User: Which surface of bacterial shikimate kinase does this 75-residue minibinder cover?

Target: MVDIAWQSACFAILGNAGSGKSTLARWLASRLNAAILDLDTVAWLPGSEALRRAEADSREAVASFCRSHERWIVEGCYPGLIGEALSFKPRLIFLNPGEAQCLAHCRQRPWEAHKYDTPQAQDRQLPMLLDWVRGYYSRDDEFSLAAHRACFKSYRGPKAAFSSPLDLESSPQSLLDHLLRGDGALASQSSSEKKLSA

Starting binder: ELSLELTVERKEGEKPSDYQKSIISEAEKLAEENKGKKGSVRITLKNGDFVKSFSLPFEELNKQMIFAIYFKIFF

Predicted starting complex, target first:
Amino acid sequence: MVDIAWQSACFAILGNAGSGKSTLARWLASRLNAAILDLDTVAWLPGSEALRRAEADSREAVASFCRSHERWIVEGCYPGLIGEALSFKPRLIFLNPGEAQCLAHCRQRPWEAHKYDTPQAQDRQLPMLLDWVRGYYSRDDEFSLAAHRACFKSYRGPKAAFSSPLDLESSPQSLLDHLLRGDGALASQSSSEKKLSA
Amino acid sequence: ELSLELTVERKEGEKPSDYQKSIISEAEKLAEENKGKKGSVRITLKNGDFVKSFSLPFEELNKQMIFAIYFKIFF
Repeated sequence: MVDIAWQSACFAILGNAGSGKSTLARWLASRLNAAILDLDTVAWLPGSEALRRAEADSREAVASFCRSHERWIVEGCYPGLIGEALSFKPRLIFLNPGEAQCLAHCRQRPWEAHKYDTPQAQDRQLPMLLDWVRGYYSRDDEFSLAAHRACFKSYRGPKAAFSSPLDLESSPQSLLDHLLRGDGALASQSSSEKKLSA
Repeated sequence: ELSLELTVERKEGEKPSDYQKSIISEAEKLAEENKGKKGSVRITLKNGDFVKSFSLPFEELNKQMIFAIYFKIFF
């Protein structure tokens, strides 16, 4: 099958912690044979004397990744780093399933050994994470809903926003074909996309 | 060129959002006090046994940068 959308299938996935970005990225990558960049793995890290250089390194890591893979998926909650990926003109997906869904996913997440020495250490930080996730809907910082909406609105390429969880199981090929076409026909809560058309 | 230190510890019972605001307030205070000066601050955040440090030049002590680091430190 010759499909120009398949040949150029690159995605940037934006959303809150717990919005399902990683799950969608893995799902797409397995079907497209695409490489994934989880922005959490390349975002600059605090505590360095060279913090400014580390931020520049993060942006270059994104650009280098996008240049070195024919098909790729970049996912994260960082509008600046998403913006770096957007300069390569991918499809943009904004996952916005709502507070309850994001909180539920955060409570269920597995131990992240790269951040915490023990699962107990991670559990002690859960109240901090849940408060952060709740604040998404009312804050005005770069990790907020407002900032993510602004990022989504400003992108002029193919894009879709989803306001409820995607069903990856019922009709997987139909969903994949839809996301590759980029017309938004299967975005069940994509009314926000119509509101953002300008 | 100045090299300052700031430690912000979350108090027992303090709401996460109040702790976050105190970090921003302290950082903004240092930025204003050192306006126009060349230098950096090493900021140490404590939440119980969880302790992390990072350094920022004075011109980057702003709400946006603090939120980004707060996220990276704790999440």

Reply: It covers a largely hydrophobic patch that includes target W44, M128, W132 and F143, bordered by charged and polar residues. The binder's second helix supplies much of the contact. The structures and binding effects described here are plausible, but they are computed rather than measured.

User: What does mutating the binder from Q to E at position 64 do?

Reply: It is predicted to be neutral. Q64, in the second helix, hydrogen bonds to target E142, while glutamate finds no lasting partner, so that bond seems dispensable. The starting sequence remains the working design.

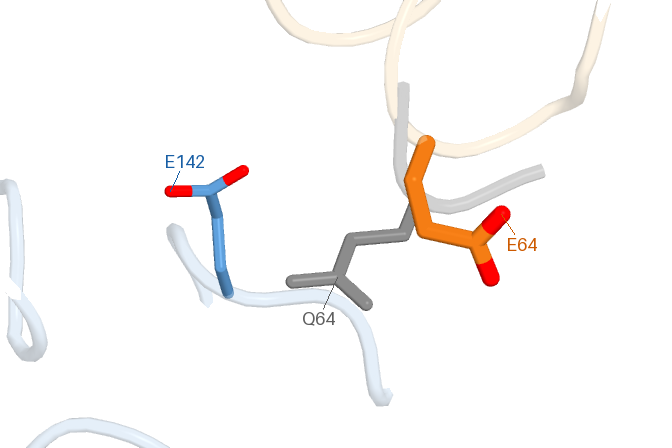
Q to E at position 64 near target E142, with the old side chain gray, the new one orange and target residues blue. These views use one predicted model apiece and draw its polar contacts as dashes; only those that persist from model to model count as bonds in the text.

User: And Y to F at position 19?

Reply: This is predicted to be harmless, but is not adopted. Either ring rests against target M128 from the first helix, suggesting that the hydroxyl adds little.

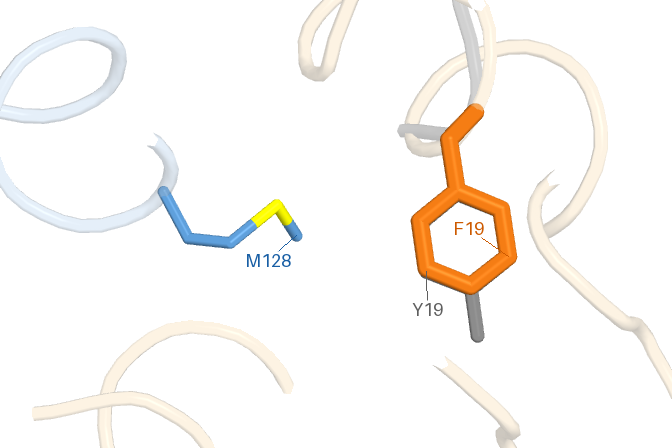
Y to F at position 19, beside target M128.

User: How about F to H at position 67?

Reply: Predicted binding is about the same, and F67 stays. This second-helix ring lies against target W132, R139 and D141. Histidine keeps only D141 but hydrogen bonds to it, perhaps offsetting the lost packing.

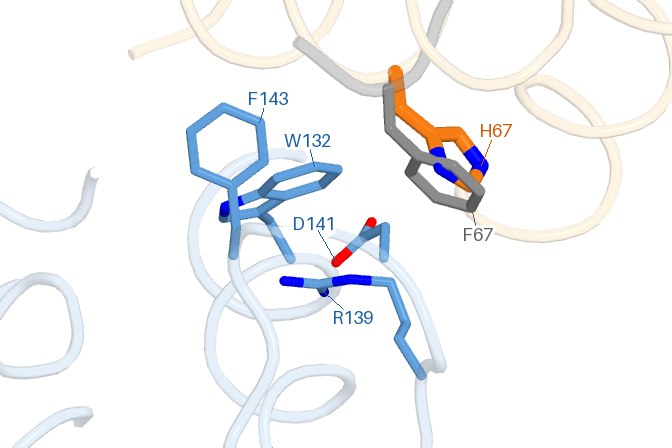
F to H at position 67, with target W132, R139, D141 and F143.

User: What happens with F to V at position 74?

Reply: It is expected to hurt. F74, late in the second helix, touches target M128 and makes a backbone hydrogen bond to target Y116. Valine may be too short to replace the ring, but this variant cannot be placed reliably, so the cause is uncertain.

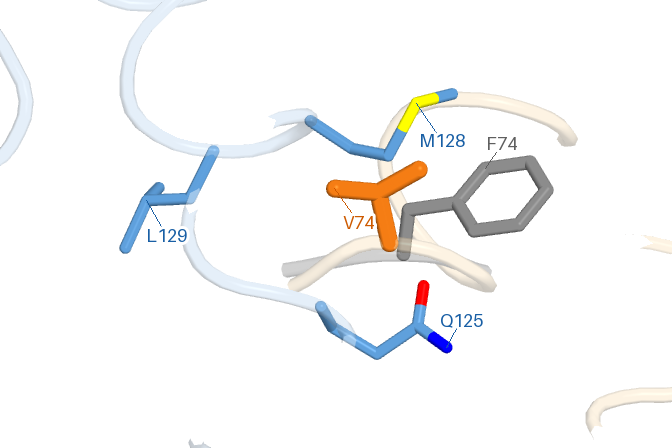
F to V at position 74, near target Q125, M128 and L129.

User: And F to Y at position 75?

Reply: The mutation is predicted to be neutral and is not kept. At the binder's tip, both rings contact target L129 and W132, with a backbone hydrogen bond to target K115. Tyrosine trades target M128 for A17, apparently an even exchange.

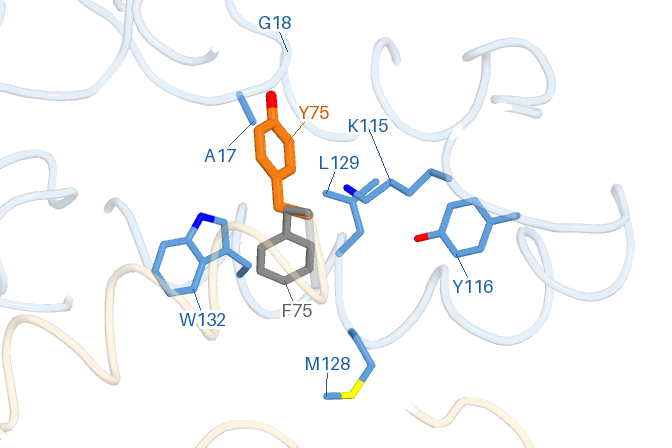
F to Y at position 75, among target A17, K115, M128, L129 and W132.

User: What does I to Y at position 69 do?

Reply: It is computed to be favorable, and Y69 enters the working design. From the second helix, isoleucine only grazes target W44. Tyrosine lies against target W44, A50 and R52 and hydrogen bonds to the R52 backbone. Its longer reach and polar tip probably let it engage this target loop.

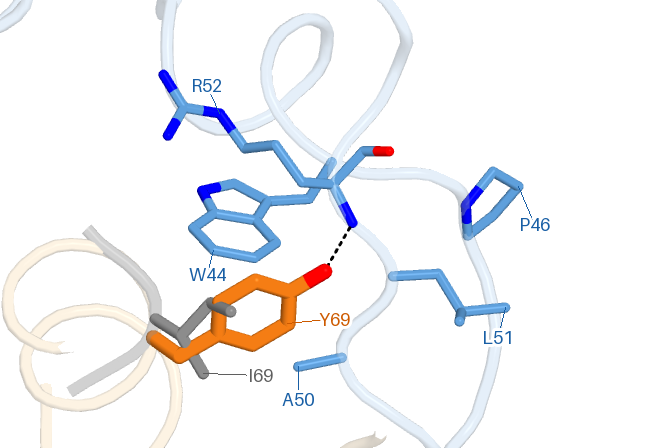
I to Y at position 69, with target W44, A50, L51 and R52.

User: How about P to V at position 16?

Reply: Predicted binding is weaker. Valine preserves this first-helix position's contacts with target M128 and D131, though binder R10 loses touch with M128. Proline's rigidity may help set the local shape.

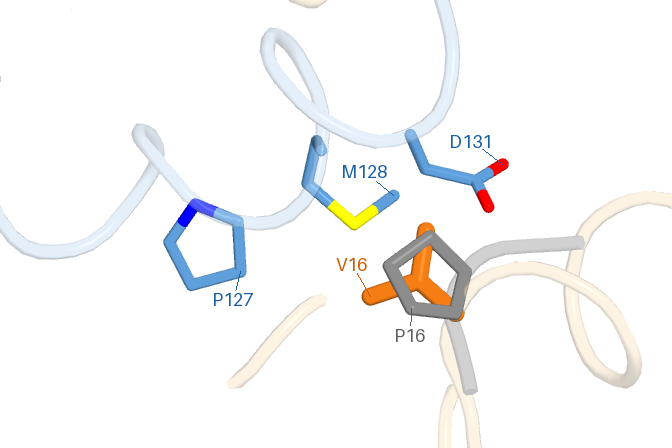
P to V at position 16, beside target P127, M128 and D131.

User: And D to Y at position 49?

Reply: This is predicted to be strongly deleterious. D49, in a binder loop, forms a salt bridge with target R124 that uncharged tyrosine cannot make. That loss may contribute, but the variant has no trustworthy modelled placement to confirm it.

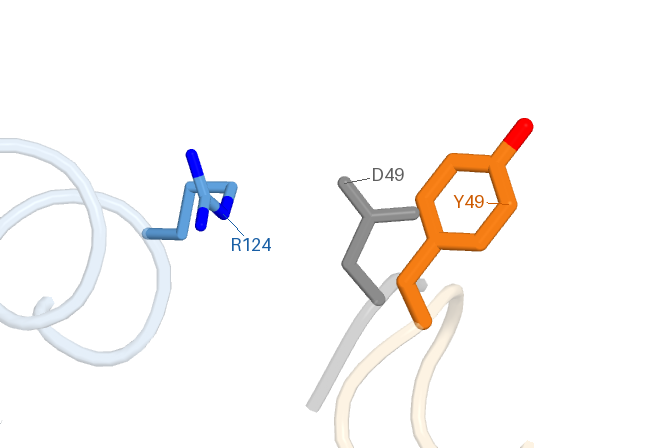
D to Y at position 49, near target R124.

User: What comes of F to Y at position 71?

Reply: It is expected to help, so the working design now carries Y71 alongside Y69. This second-helix ring still sits against target C77, W132 and F143, and the added hydroxyl hydrogen bonds to target D40. Gaining a polar partner while preserving the packing likely explains the benefit, even though binder Q64 loses its bond to target E142.

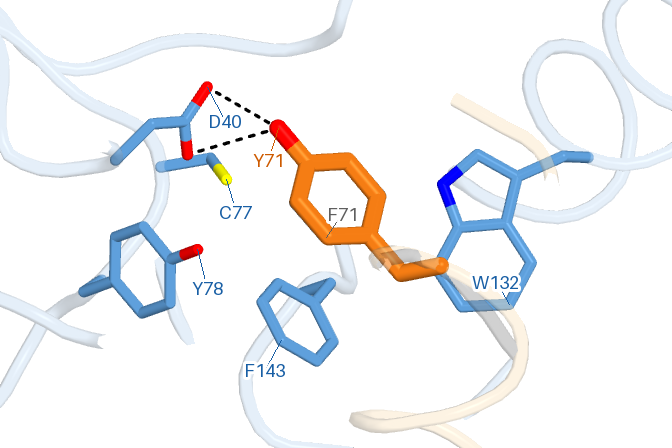
F to Y at position 71, among target D40, C77, Y78, W132 and F143.

User: What about P to N at position 16?

Reply: The mutation is computed to be unfavorable. Asparagine keeps proline's packing and adds hydrogen bonds to target D131 and the P127 backbone. However, binder S17 and Q20 lose their bonds to D131, and binder R10 leaves target M128. As with valine, removing proline may unsettle the neighborhood.

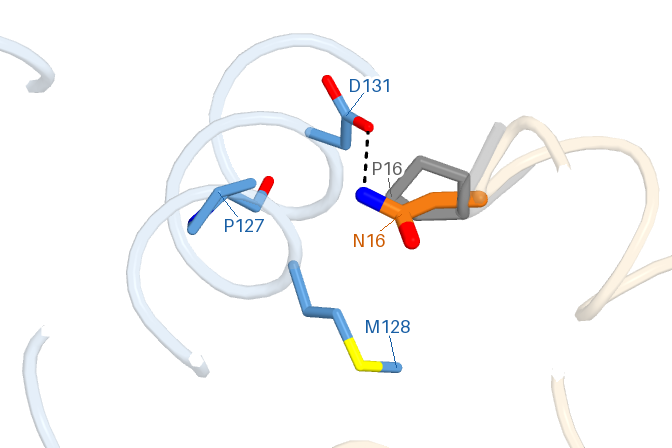
P to N at position 16, beside target P127, M128 and D131.

User: And F to Q at position 50?

Reply: It is predicted to be harmful. F50, on the third strand, presses against target Y116 and Q125. Glutamine only hydrogen bonds to Q125, and other contacts lapse, including binder N47's bond to that residue. A broad nonpolar face seems to suit this spot better.

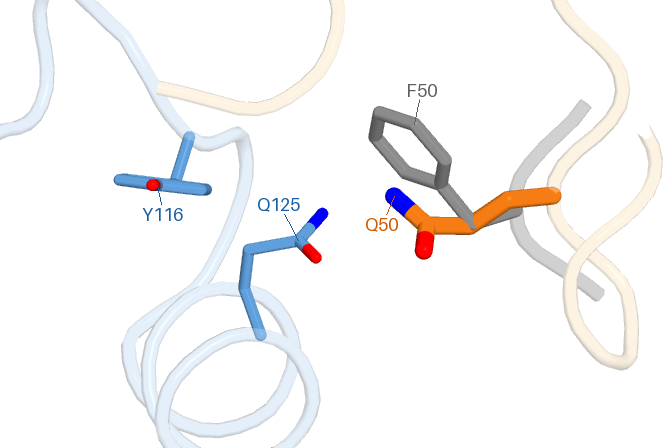
F to Q at position 50, with target Y116 and Q125.

User: How does the trial of Y to V at position 69 go?

Reply: Predicted binding is much weaker. Valine reaches only target W44, giving up tyrosine's contacts with target A50, L51 and R52, including the backbone hydrogen bond. It appears too short to span the loop.

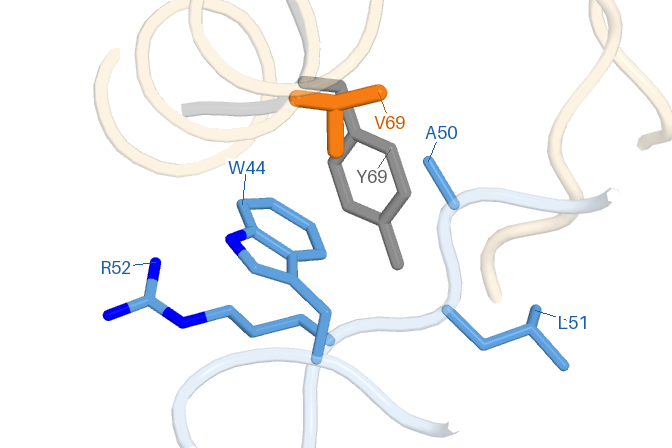
Y to V at position 69, with target W44, A50, L51 and R52.

User: And Y to M at position 69?

Reply: This too is expected to hurt greatly. Methionine reaches target W44 and A50 but misses L51 and R52. Together with isoleucine and valine, it suggests that hydrophobicity alone cannot replace tyrosine's ring and hydroxyl.

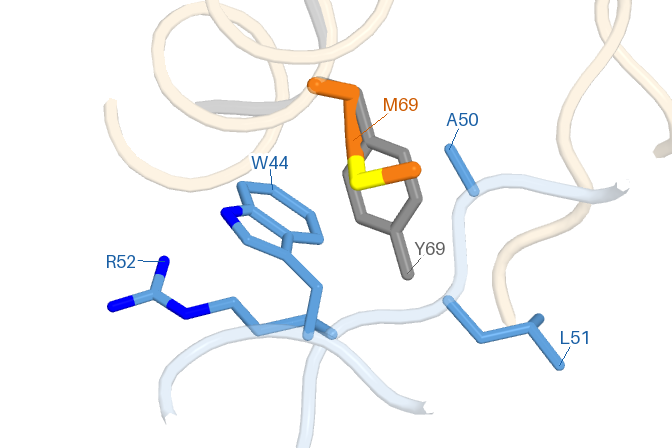
Y to M at position 69, near target W44, A50, L51 and R52.

User: What does S to H at position 17 do?

Reply: It is predicted to be deleterious. S17, in the first helix, makes a backbone hydrogen bond to target D131. Histidine instead leans on target R139, and the binder shifts. Binder K15 gains a salt bridge with target D131, while binder K63 loses one with target D140. The larger side chain may not fit the earlier arrangement.

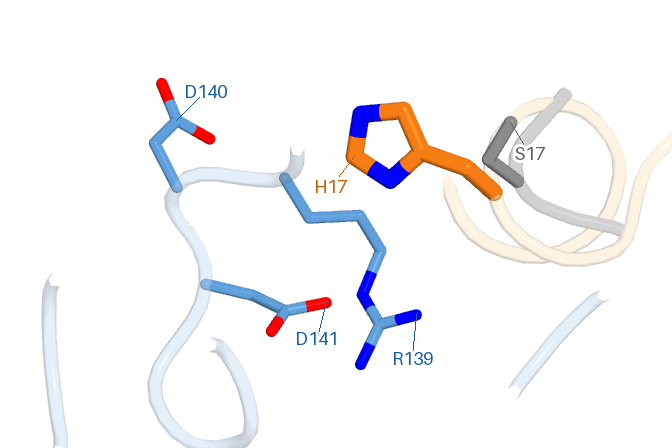
S to H at position 17, with the old binder overlaid on the new pose near target R139, D140 and D141.

User: How about N to E at position 47?

Reply: The change is computed to be unfavorable. On the second strand, glutamate still hydrogen bonds to target Q125 but lacks asparagine's contact with target M128. Binder D49's salt bridge with target R124 also disappears, as do bonds to target D131. Extra length or charge may disturb this edge.

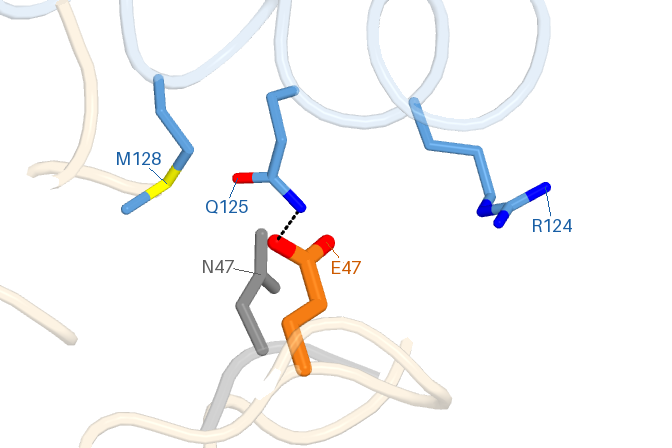
N to E at position 47, with target R124, Q125 and M128.

User: And R to Q at position 10?

Reply: It is predicted to be neutral, and R10 stays. This loop arginine lies against target M128, which glutamine scarcely reaches. Binder D49's salt bridge and the bonds from binder S17 and Q20 to target D131 vanish here too, so those losses alone may not explain the earlier setbacks.

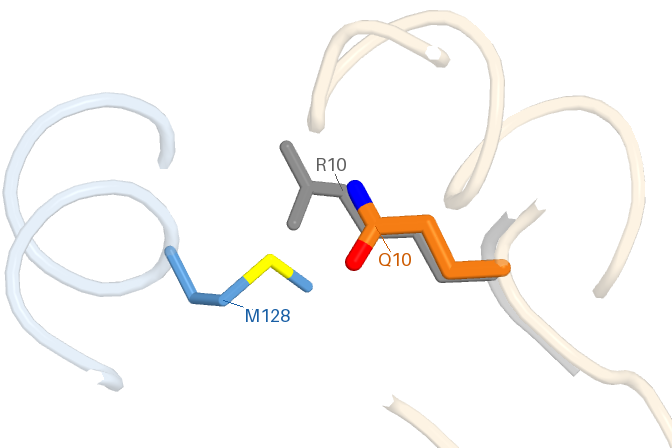
R to Q at position 10, beside target M128.

User: What happens with F to V at position 75?

Reply: It is predicted to be beneficial, and V75 joins the working design. Valine keeps target L129 and W132, releases M128, and switches its backbone hydrogen bond from target K115 to R109. Binder I73 takes up a backbone bond to K115, while binder F74 loses its bond to target Y116. A smaller side chain may let the tip settle in a way neither aromatic ring allows.

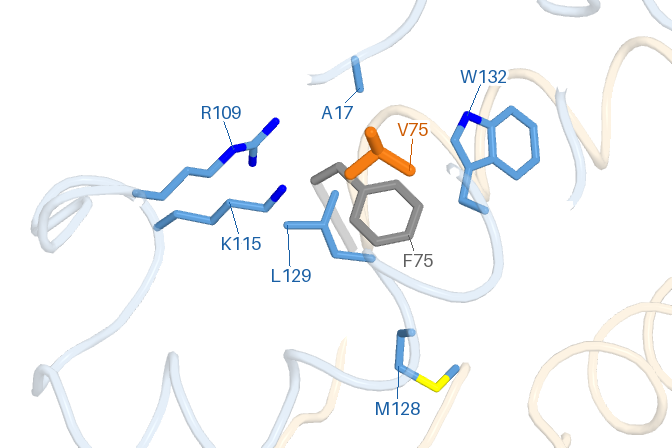
F to V at position 75, among target R109, K115, M128, L129 and W132.

User: Which design ranks highest overall?

Reply: The one combining I to Y at position 69, F to Y at position 71 and F to V at position 75. Its predicted binding is much stronger than the starting binder's, and its interface is modelled with confidence.

Final binder: ELSLELTVERKEGEKPSDYQKSIISEAEKLAEENKGKKGSVRITLKNGDFVKSFSLPFEELNKQMIFAYYYKIFV

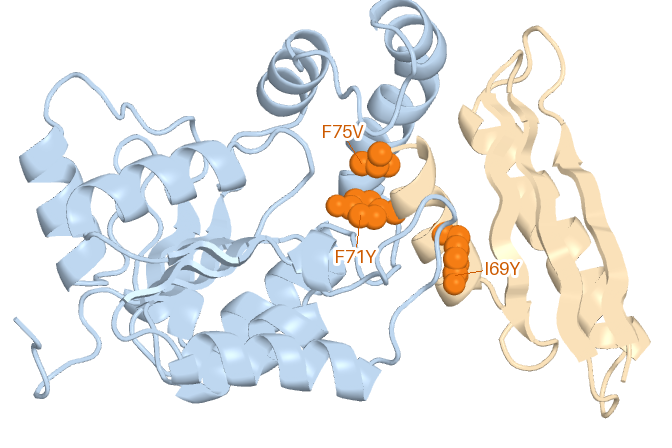
The whole final complex, with the target pale blue, the binder pale orange and side chains that differ from the start as orange spheres.

User: So what does this target want from a binder?

Reply: The predictions favor a second helix that combines hydrophobic packing with well-placed hydroxyls. Binder Y69 spans the target loop from W44 to R52, and binder Y71 reaches target D40 while resting on W132 and F143. At the binder's end, phenylalanine is preferred to valine at 74, whereas valine outranks both rings at 75. Around this core, the predictions favor the binder's rigid P16, small S17, neutral N47, acidic D49 and aromatic F50. Binder positions 10, 19, 64 and 67 tolerate the substitutions tried.

They disfavor aliphatic side chains at 69 and tyrosine at 49 most strongly. They also argue against trading a ring or a proline for new hydrogen bonds, as at 50 and 16, when the surrounding contacts suffer.